The target is a bacterial site-specific DNA-methyltransferase (adenine-specific).

Target sequence: MSSGLWDEIGARMRSHGYMKGVERTVERVRRNGEIFTPTDLVIEMIREIPLNDLGPGRTVLDPACGDGQFLVAAKWVKILHHGMREADALTDIYGIDIMRDNVELCRLRLGGGTIVVGDTLQPMRRLREQSEEDRRTMLALFGDSTEPQTLSDFADEELAVS

Starting binder sequence: MSEEVEKNFKIAERMLKKLLKYLEEQGDDEDDPDEIFELFLKFSKRAINRLHKNPSSSGDFIIIGAEYKDQFKGI

Modelled complex:
């Protein structure tokens, strides 16, 4: 019973058009200073999360989500095991990545969720490729009660005015 | 520290032990599996703690996965 769930999740993870080029061989573990986690390893890792902790209304965040491997797996747990509608499952799902290209691919694979460009290590930092909407999401997630990052945060206002 | 934060720490550690085993089996000389495990765990704990500090966040977020990135080597 449970092995059928994880086989189906793996199939869903591999079936998206963008994933076929990414998942062709296991040798594609590392690219451009990143380690992309193979689908089978993602499943091994996510199985350490109790299924009820991925249930309706239980929010999940991947704070360096890459192209979304863990978030896609979590989405399908919510749909296939918990019987959630896709739109409802996606309201539970959050992702952050510092690279815009990764965020765009993750959004495409998921079909929704709150997936944003941001620096989880410095959540208040403005990034060149971060939209104002994504910046507001980072502030909402991490709050504005953190200590000021640097005086350079104030200097960046000059660039925004032009 | 809340019970939910401690639970999330334990889950993150169990997930990352699977990554550690995988990296050890790959045998890549450019990677130190123990160093990568510690970097990911440290990163995950920082993220969990930062989210826990925000009183306007309505969720008890489960922190799942993280792709290794060279920028983590400085934390």
């Amino acid at each position: 019973m449970s092995s059928g769930l994880w086989d189906e999740i793996g199939a869903r993870m591999r079936s998206h058009g963008y994933m076929k080029g990414v998942e062709r061989t296991v040798e594609r573990v590392r690219r451009n200073g990143e380690i992309f986690t193979p689908t089978d390893l993602v499943i091994e890792m996510i199985r350490e999360i109790p299924l009820n902790d991925l249930g309706p209304g239980r929010t999940v965040l991947d704070p360096a989500c890459g192209d979304g491997q863990f978030l896609v797996a979590a989405k399908w747990v919510k749909i296939l095991h918990h019987g959630m509608r896709e739109a409802d499952a996606l309201t539970d799902i959050y992702g952050i990545d510092i690279m815009r290209d990764n965020v765009e691919l993750c959004r495409l694979r998921l079909g929704g969720g709150t997936i944003v460009v941001g620096d989880t290590l410095q959540p208040m930092r403005r990034l060149r490729e971060q939209s104002e909407e994504d910046r507001r999401t980072m502030l909402a997630l991490f709050g504005d009660s953190t200590e000021p990052q640097t005086l350079s945060d104030f200097a960046d206002e000059e660039l925004a005015v032009s | 520290m809340s019970e939910e934060v401690e639970k999330n720490f334990k889950i993150a550690e169990r997930m990352l032990k699977k990554l550690l085993k995988y990296l050890e089996e790959q045998g890549d000389d450019e990677d130190d599996p123990d160093e990568i495990f510690e970097l990911f765990l440290k990163f995950s704990k920082r993220a969990i703690n930062r989210l826990h500090k925000n009183p306007s966040s309505s969720g008890d977020f489960i922190i799942i996965g993280a792709e290794y990135k060279d920028q983590f080597k400085g934390i």

Every structure and binding outcome here is a computed prediction, not a measurement.

## Design 1: positions 67 and 70

The substitutions p.Glu67Leu/p.Asp70Arg are predicted to destabilize the complex greatly. Binder loop residue Glu67 rests against target Phe36 and hydrogen-bonds to Thr37 and the Ala64 backbone, while binder Asp70 touches target Gly33. Neither replacement keeps a lasting contact, and the binder moves. Leucine's side chain cannot hydrogen-bond, which may contribute. The starting binder remains the baseline.

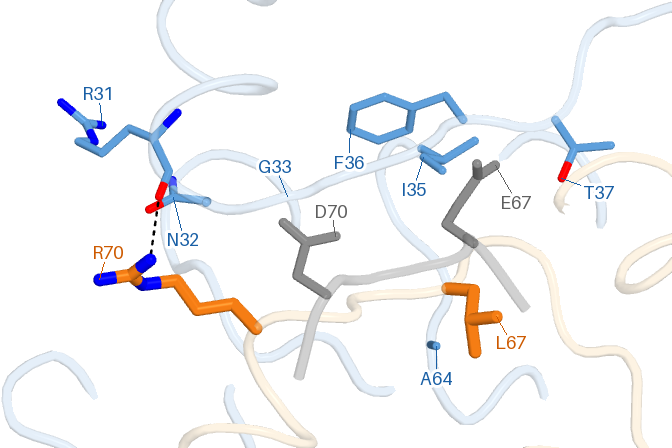
The p.Glu67Leu/p.Asp70Arg site near target Gly33, Phe36, Thr37 and Ala64, with old side chains gray, new ones orange and target residues blue. Here and below, any dashes link polar atoms that lie close in one sampled model; the text follows the consensus of the predictions, so the two can differ.

## Design 2: positions 51 and 54

Computed binding goes down sharply with p.Leu51Ile/p.Asn54Ser. In the binder's second helix, Leu51 meets target Leu61, Leu141 and Phe142; isoleucine loses Leu141. Binder Asn54 hydrogen-bonds to the backbone of target Ala140 and Leu141, whereas serine only grazes Tyr94, probably being too short for those bonds.

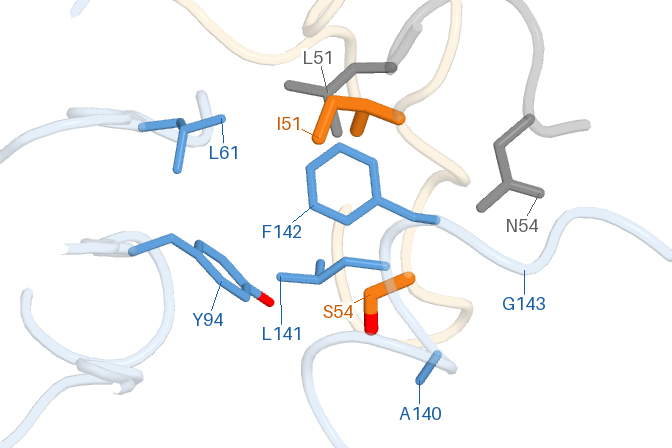
The p.Leu51Ile/p.Asn54Ser site with target Leu61, Tyr94, Ala140, Leu141 and Phe142.

## Design 3: positions 64 and 68

The calculation strongly disfavors p.Ile64His/p.Tyr68Arg. Binder Ile64 normally nestles among target residues including Ile49, Phe70 and Leu71, and binder Tyr68 lies against target Ile35. The variant yields no reliable bound arrangement, so its contacts are unknown. Polar side chains plausibly suit these hydrophobic surfaces poorly.

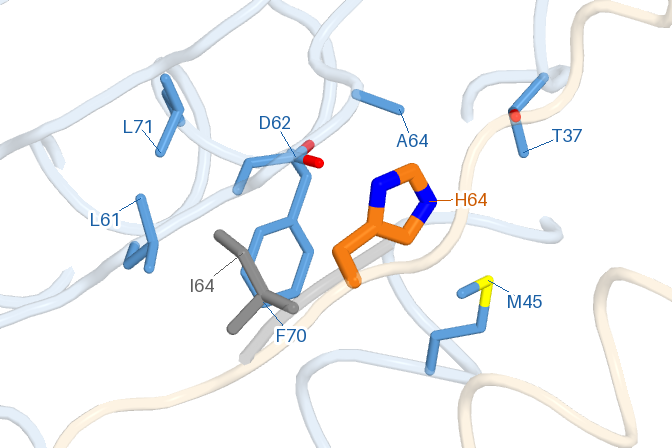
The p.Ile64His site with target Leu61, Asp62, Phe70 and Leu71.

## Design 4: positions 4 and 67

The pair p.Glu4Asp/p.Glu67Lys is expected to hurt considerably. Binder residue 4 gives up only a marginal contact with target Arg58. Binder Lys67 forms salt bridges with target Glu34 and Asp97 but abandons glutamate's hydrogen bonds to Thr37 and Ala64. The new charge pairing apparently cannot replace that anchoring.

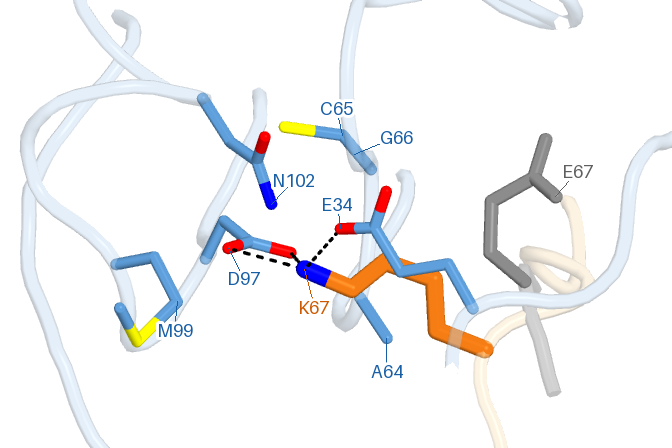
The p.Glu67Lys site with target Glu34, Ala64, Gly66 and Asp97.

## Design 5: positions 57 and 62

With p.Ser57Thr/p.Ile62Leu, computed binding goes up. Binder Thr57, a methyl group larger than serine, settles against target Leu141, previously only brushed. On the binder's strand, Leu62 retains the backbone hydrogen bonds to target Thr59 and Leu61 and adds contact with Ile49 and Val60. Either gain in nonpolar contact could explain the result. This design becomes the baseline.

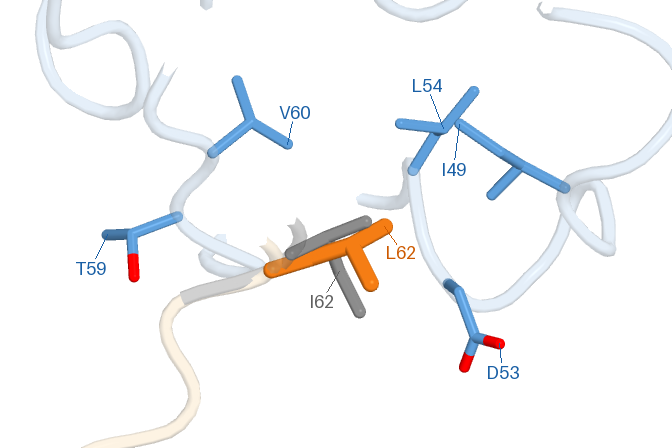
The p.Ile62Leu site with target Ile49, Thr59 and Val60.

## Design 6: positions 18 and 19

Predicted binding is essentially unchanged by p.Lys18Leu/p.Leu19Met. In the binder's first helix, Leu18 gives up lysine's salt bridge to target Glu48 but adds contact with Glu44. Binder Met19 keeps target Met45 and also reaches Thr37 and Leu41. Broader packing may offset the lost charge pair. Neither substitution is kept.

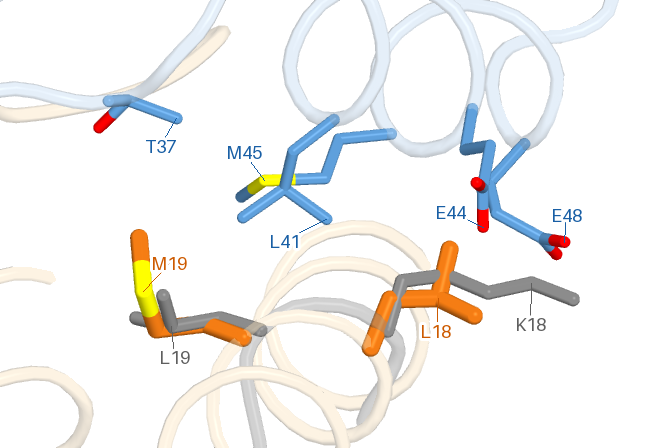
The p.Lys18Leu/p.Leu19Met site with target Thr37, Leu41, Glu44, Met45 and Glu48.

## Design 7: positions 61 and 75

The substitutions p.Phe61Val/p.Ile75Arg are predicted to weaken binding severely. The binder's Phe61 covers target Thr59, Tyr94 and Leu141, and its Ile75 touches target Leu121. The variant cannot be placed on the target with confidence. A smaller side chain at 61 or a charge at 75 could each spoil hydrophobic contact.

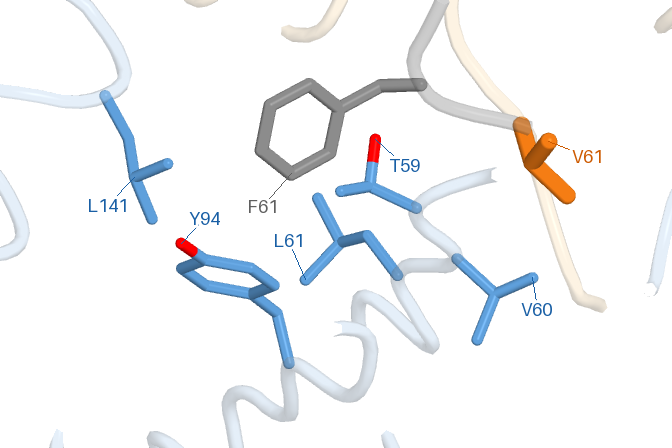
The p.Phe61Val variant laid onto the baseline's pose, near target Thr59, Tyr94 and Leu141.

## Design 8: positions 31 and 61

The calculation heavily disfavors p.Asp31Lys/p.Phe61Leu. Again no trustworthy complex emerges. Binder Asp31 ordinarily forms a salt bridge with target Arg30, which lysine would be expected to repel. Leucine at binder position 61 stays hydrophobic but lacks the broad ring, so either substitution could be responsible.

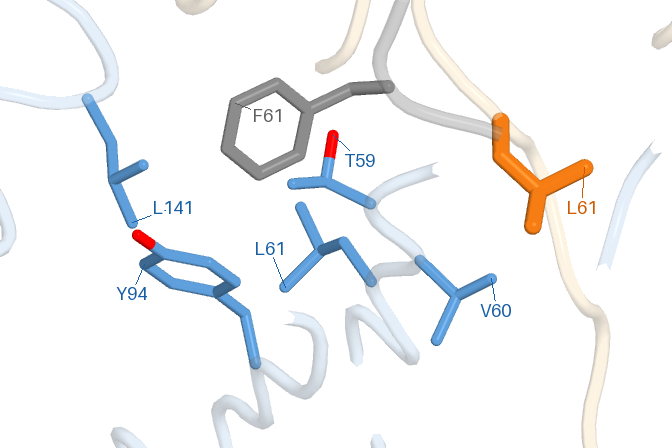
The p.Phe61Leu variant laid onto the baseline's pose, near target Thr59, Tyr94 and Leu141.

## Design 9: positions 11 and 75

For p.Ile11Leu/p.Ile75Leu, computed binding holds about level. Binder Leu11 keeps target Ile49 and adds Glu48, while binder Leu75 still meets target Leu121. Both positions seem to accept a differently branched hydrophobic side chain of equal size. The baseline remains design 5.

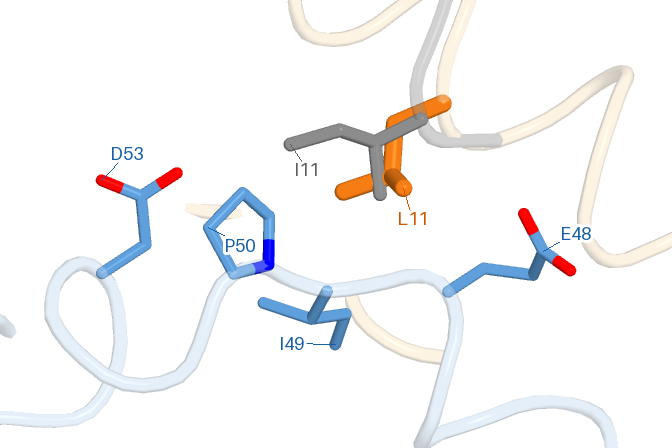
The p.Ile11Leu site with target Glu48, Ile49 and Pro50.

## Design 10: positions 46 and 67

The pair p.Arg46Ile/p.Glu67Gly is predicted to destabilize the complex. Binder residue 46 touches target Phe154 before and after. Binder Gly67 preserves the backbone hydrogen bond to target Ala64 but loses Phe36, Thr37 and Gly66. Neighboring binder residues Tyr68 and Lys69 also lose polar contacts, suggesting that glutamate helps hold the loop in place.

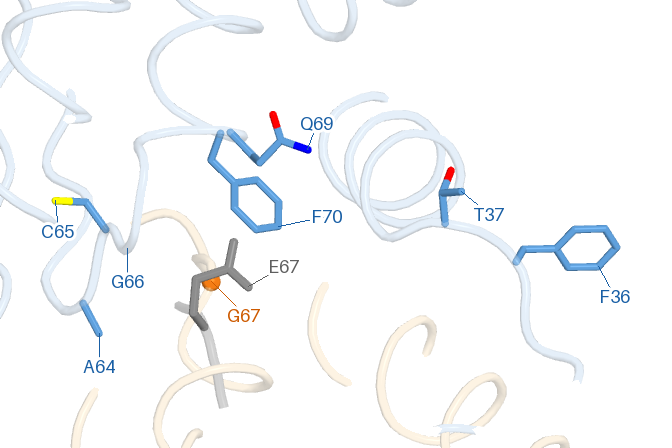
The p.Glu67Gly site with target Phe36, Thr37, Ala64 and Gly66.

## Design 11: positions 64 and 71

Computed binding falls steeply with p.Ile64Tyr/p.Gln71Ile. Binder Tyr64 touches target Pro63, losing isoleucine's contacts with Ile49 and Phe70 and its backbone bond to Leu61. Binder residue 71 exchanges target Ile98 for Ala64 and Leu121, and the binder repositions. Like histidine earlier, tyrosine may fit poorly in a site suited to an aliphatic side chain.

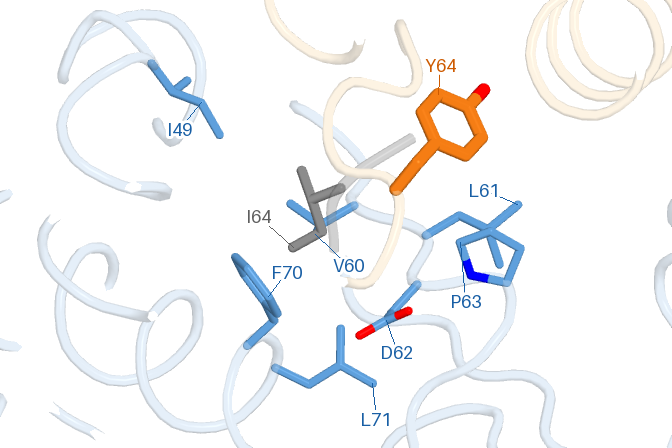
The p.Ile64Tyr site with target Ile49, Leu61, Pro63 and Phe70.

## Design 12: positions 14 and 50

The substitutions p.Arg14Lys/p.Arg50Met are predicted to strengthen binding. Binder Lys14 stays against target Glu48, though without arginine's salt bridge and hydrogen bond. Binder Met50 keeps target Pro123 and Phe142 and adds Thr120. An uncharged, flexible chain plausibly suits this largely nonpolar patch, although its effect is not isolated. Both substitutions join those of design 5 in the new baseline.

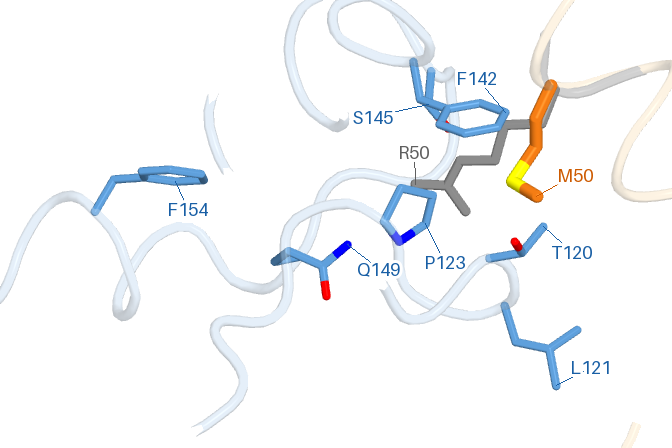
The p.Arg50Met site with target Thr120, Pro123 and Phe142.

## Design 13: positions 60 and 63

The calculation is roughly indifferent to p.Asp60Lys/p.Ile63Val. Binder residue 60 only skims target Thr59 with either charge. The shorter binder Val63 loses target Leu61 but retains Pro63, apparently at little cost. Neither substitution is carried forward.

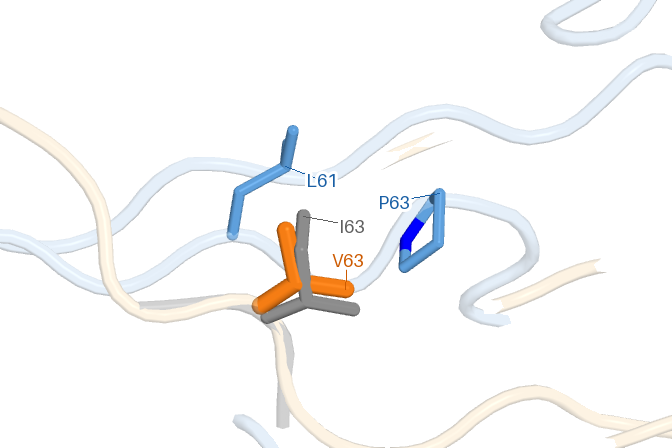
The p.Ile63Val site with target Leu61 and Pro63.

## Design 14: positions 28 and 70

The combination p.Asp28Tyr/p.Asp70Glu is expected to hurt binding. Binder residue 28 trades a faint contact with target Arg28 for faint ones with Val29 and Ile35. Binder Glu70 still touches target Gly33 but loses aspartate's backbone hydrogen bond to it. That loss may matter, though these small changes do not clearly explain the outcome.

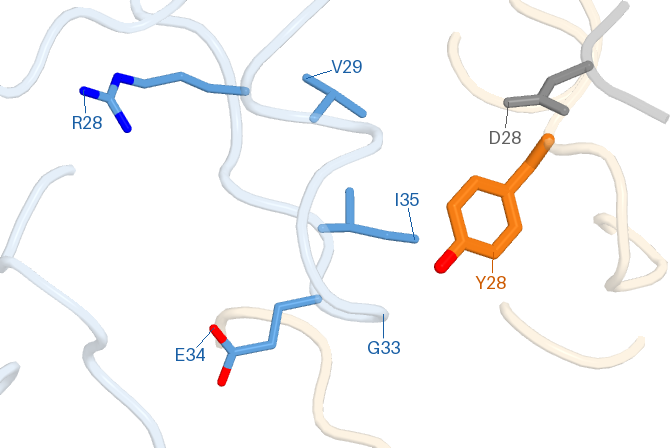
The p.Asp28Tyr site with target Arg28, Val29 and Ile35.

## Design 15: positions 47 and 74

With p.Ala47Val/p.Gly74Arg, the complex is predicted to be much less stable. Binder Val47 keeps target Pro63 and adds Thr120, while binder Met50 loses Thr120 and binder Phe43 loses target Ala64, hinting at crowding. Unlike glycine, binder Arg74 reaches the target, pairing with Asp119 and touching Leu121, but it also approaches the like-charged Arg125. Added contacts need not mean a better fit.

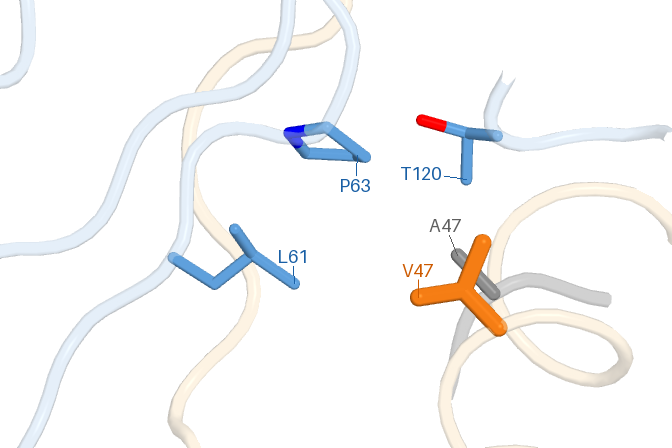
The p.Ala47Val site with target Leu61, Pro63 and Thr120.

## Design 16: positions 51 and 61

Computed binding goes down with p.Leu51Phe/p.Phe61Lys. Binder Phe51 keeps target Leu61 and gains Thr59 but leaves Leu141 and Phe142. Binder Lys61 merely grazes target Thr59, losing Tyr94 and Leu141. A ring at 51 apparently does not substitute for one at 61, and neither residue now covers target Leu141.

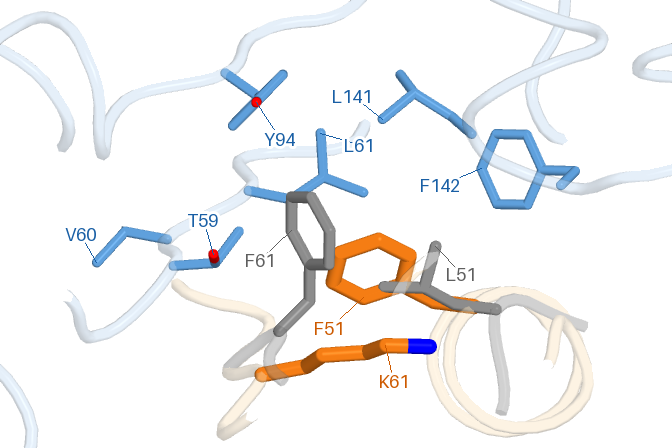
The p.Leu51Phe/p.Phe61Lys site with target Thr59, Leu61, Tyr94, Leu141 and Phe142.

## Design 17: positions 67 and 70

The pair p.Glu67Asn/p.Asp70Glu is strongly disfavored by the calculation. Binder Asn67 retains only the backbone bond to target Ala64, losing the Thr37 hydrogen bonds and a salt bridge to Arg24 present in this baseline. Binder Glu70 moves from target Gly33 to the like-charged Glu34. Polarity alone seems insufficient at 67, where glutamate's length and charge may both matter.

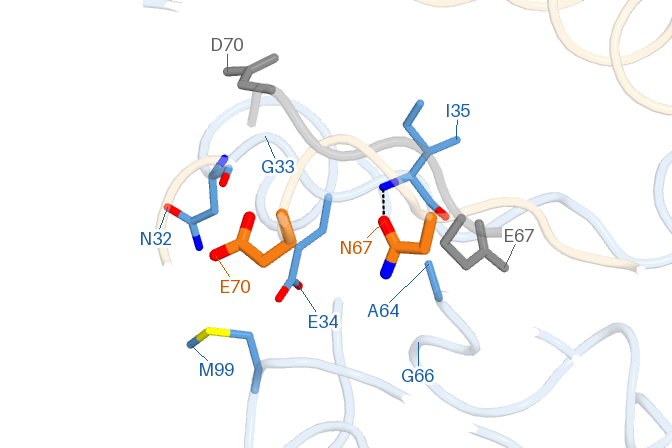
The p.Glu67Asn/p.Asp70Glu site with target Gly33, Glu34, Ala64 and Gly66.

## Design 18: positions 46 and 68

The substitutions p.Arg46Lys/p.Tyr68Gly are predicted to weaken binding greatly. Binder Lys46 sits closer to target Leu121 than arginine does. Binder Gly68 loses tyrosine's packing and backbone hydrogen bond with target Ile35, leaving a faint contact, and the binder sits differently. Removing the ring probably weakens the loop's hold on this target strand.

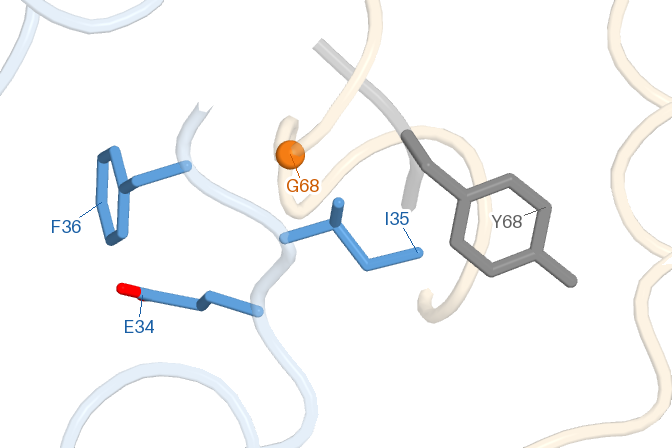
The p.Tyr68Gly site with target Glu34, Ile35 and Phe36.

## What the predictions favor

The best overall is design 12, which carries p.Arg14Lys/p.Arg50Met/p.Ser57Thr/p.Ile62Leu. It is predicted to bind better than the starting binder, with a confidently modelled interface.

Final binder sequence: MSEEVEKNFKIAEKMLKKLLKYLEEQGDDEDDPDEIFELFLKFSKRAINMLHKNPSTSGDFLIIGAEYKDQFKGI

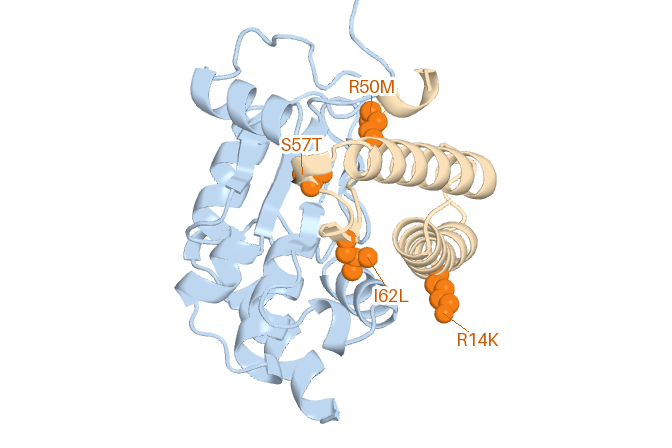
The whole final complex, with the target pale blue, the binder pale orange and side chains that differ from the start as orange spheres.

The predictions favor a binder strand that pairs with the backbone of target Thr59 and Leu61, flanked by well-fitted hydrophobic side chains. These are aromatic Phe61 over target Tyr94 and Leu141, and aliphatic Leu62 and Ile64 toward target Ile49, with Ile64 also reaching Phe70. In the binder's second helix, they favor small Ala47 against target Pro63, with Met50 and Leu51 against target Phe142. Nearby, binder Asn54 supplies hydrogen bonds and Thr57 supplies packing at target Leu141.

The binder's loop and the residue after it appear to need precise chemistry: Glu67 for target Thr37 and Arg24, Tyr68 for target Ile35, and Asp70 beside target Gly33. Binder positions 11, 18, 19, 60, 63 and 75 tolerate some change in the calculations, though 75 does so only with another hydrophobic residue.

Because substitutions come in pairs, each preference is an inference. The predictions advise against replacing binder Phe61 or Glu67, putting rings at 64, stripping the side chain at 68, and accepting new salt bridges at the cost of established packing and hydrogen bonds.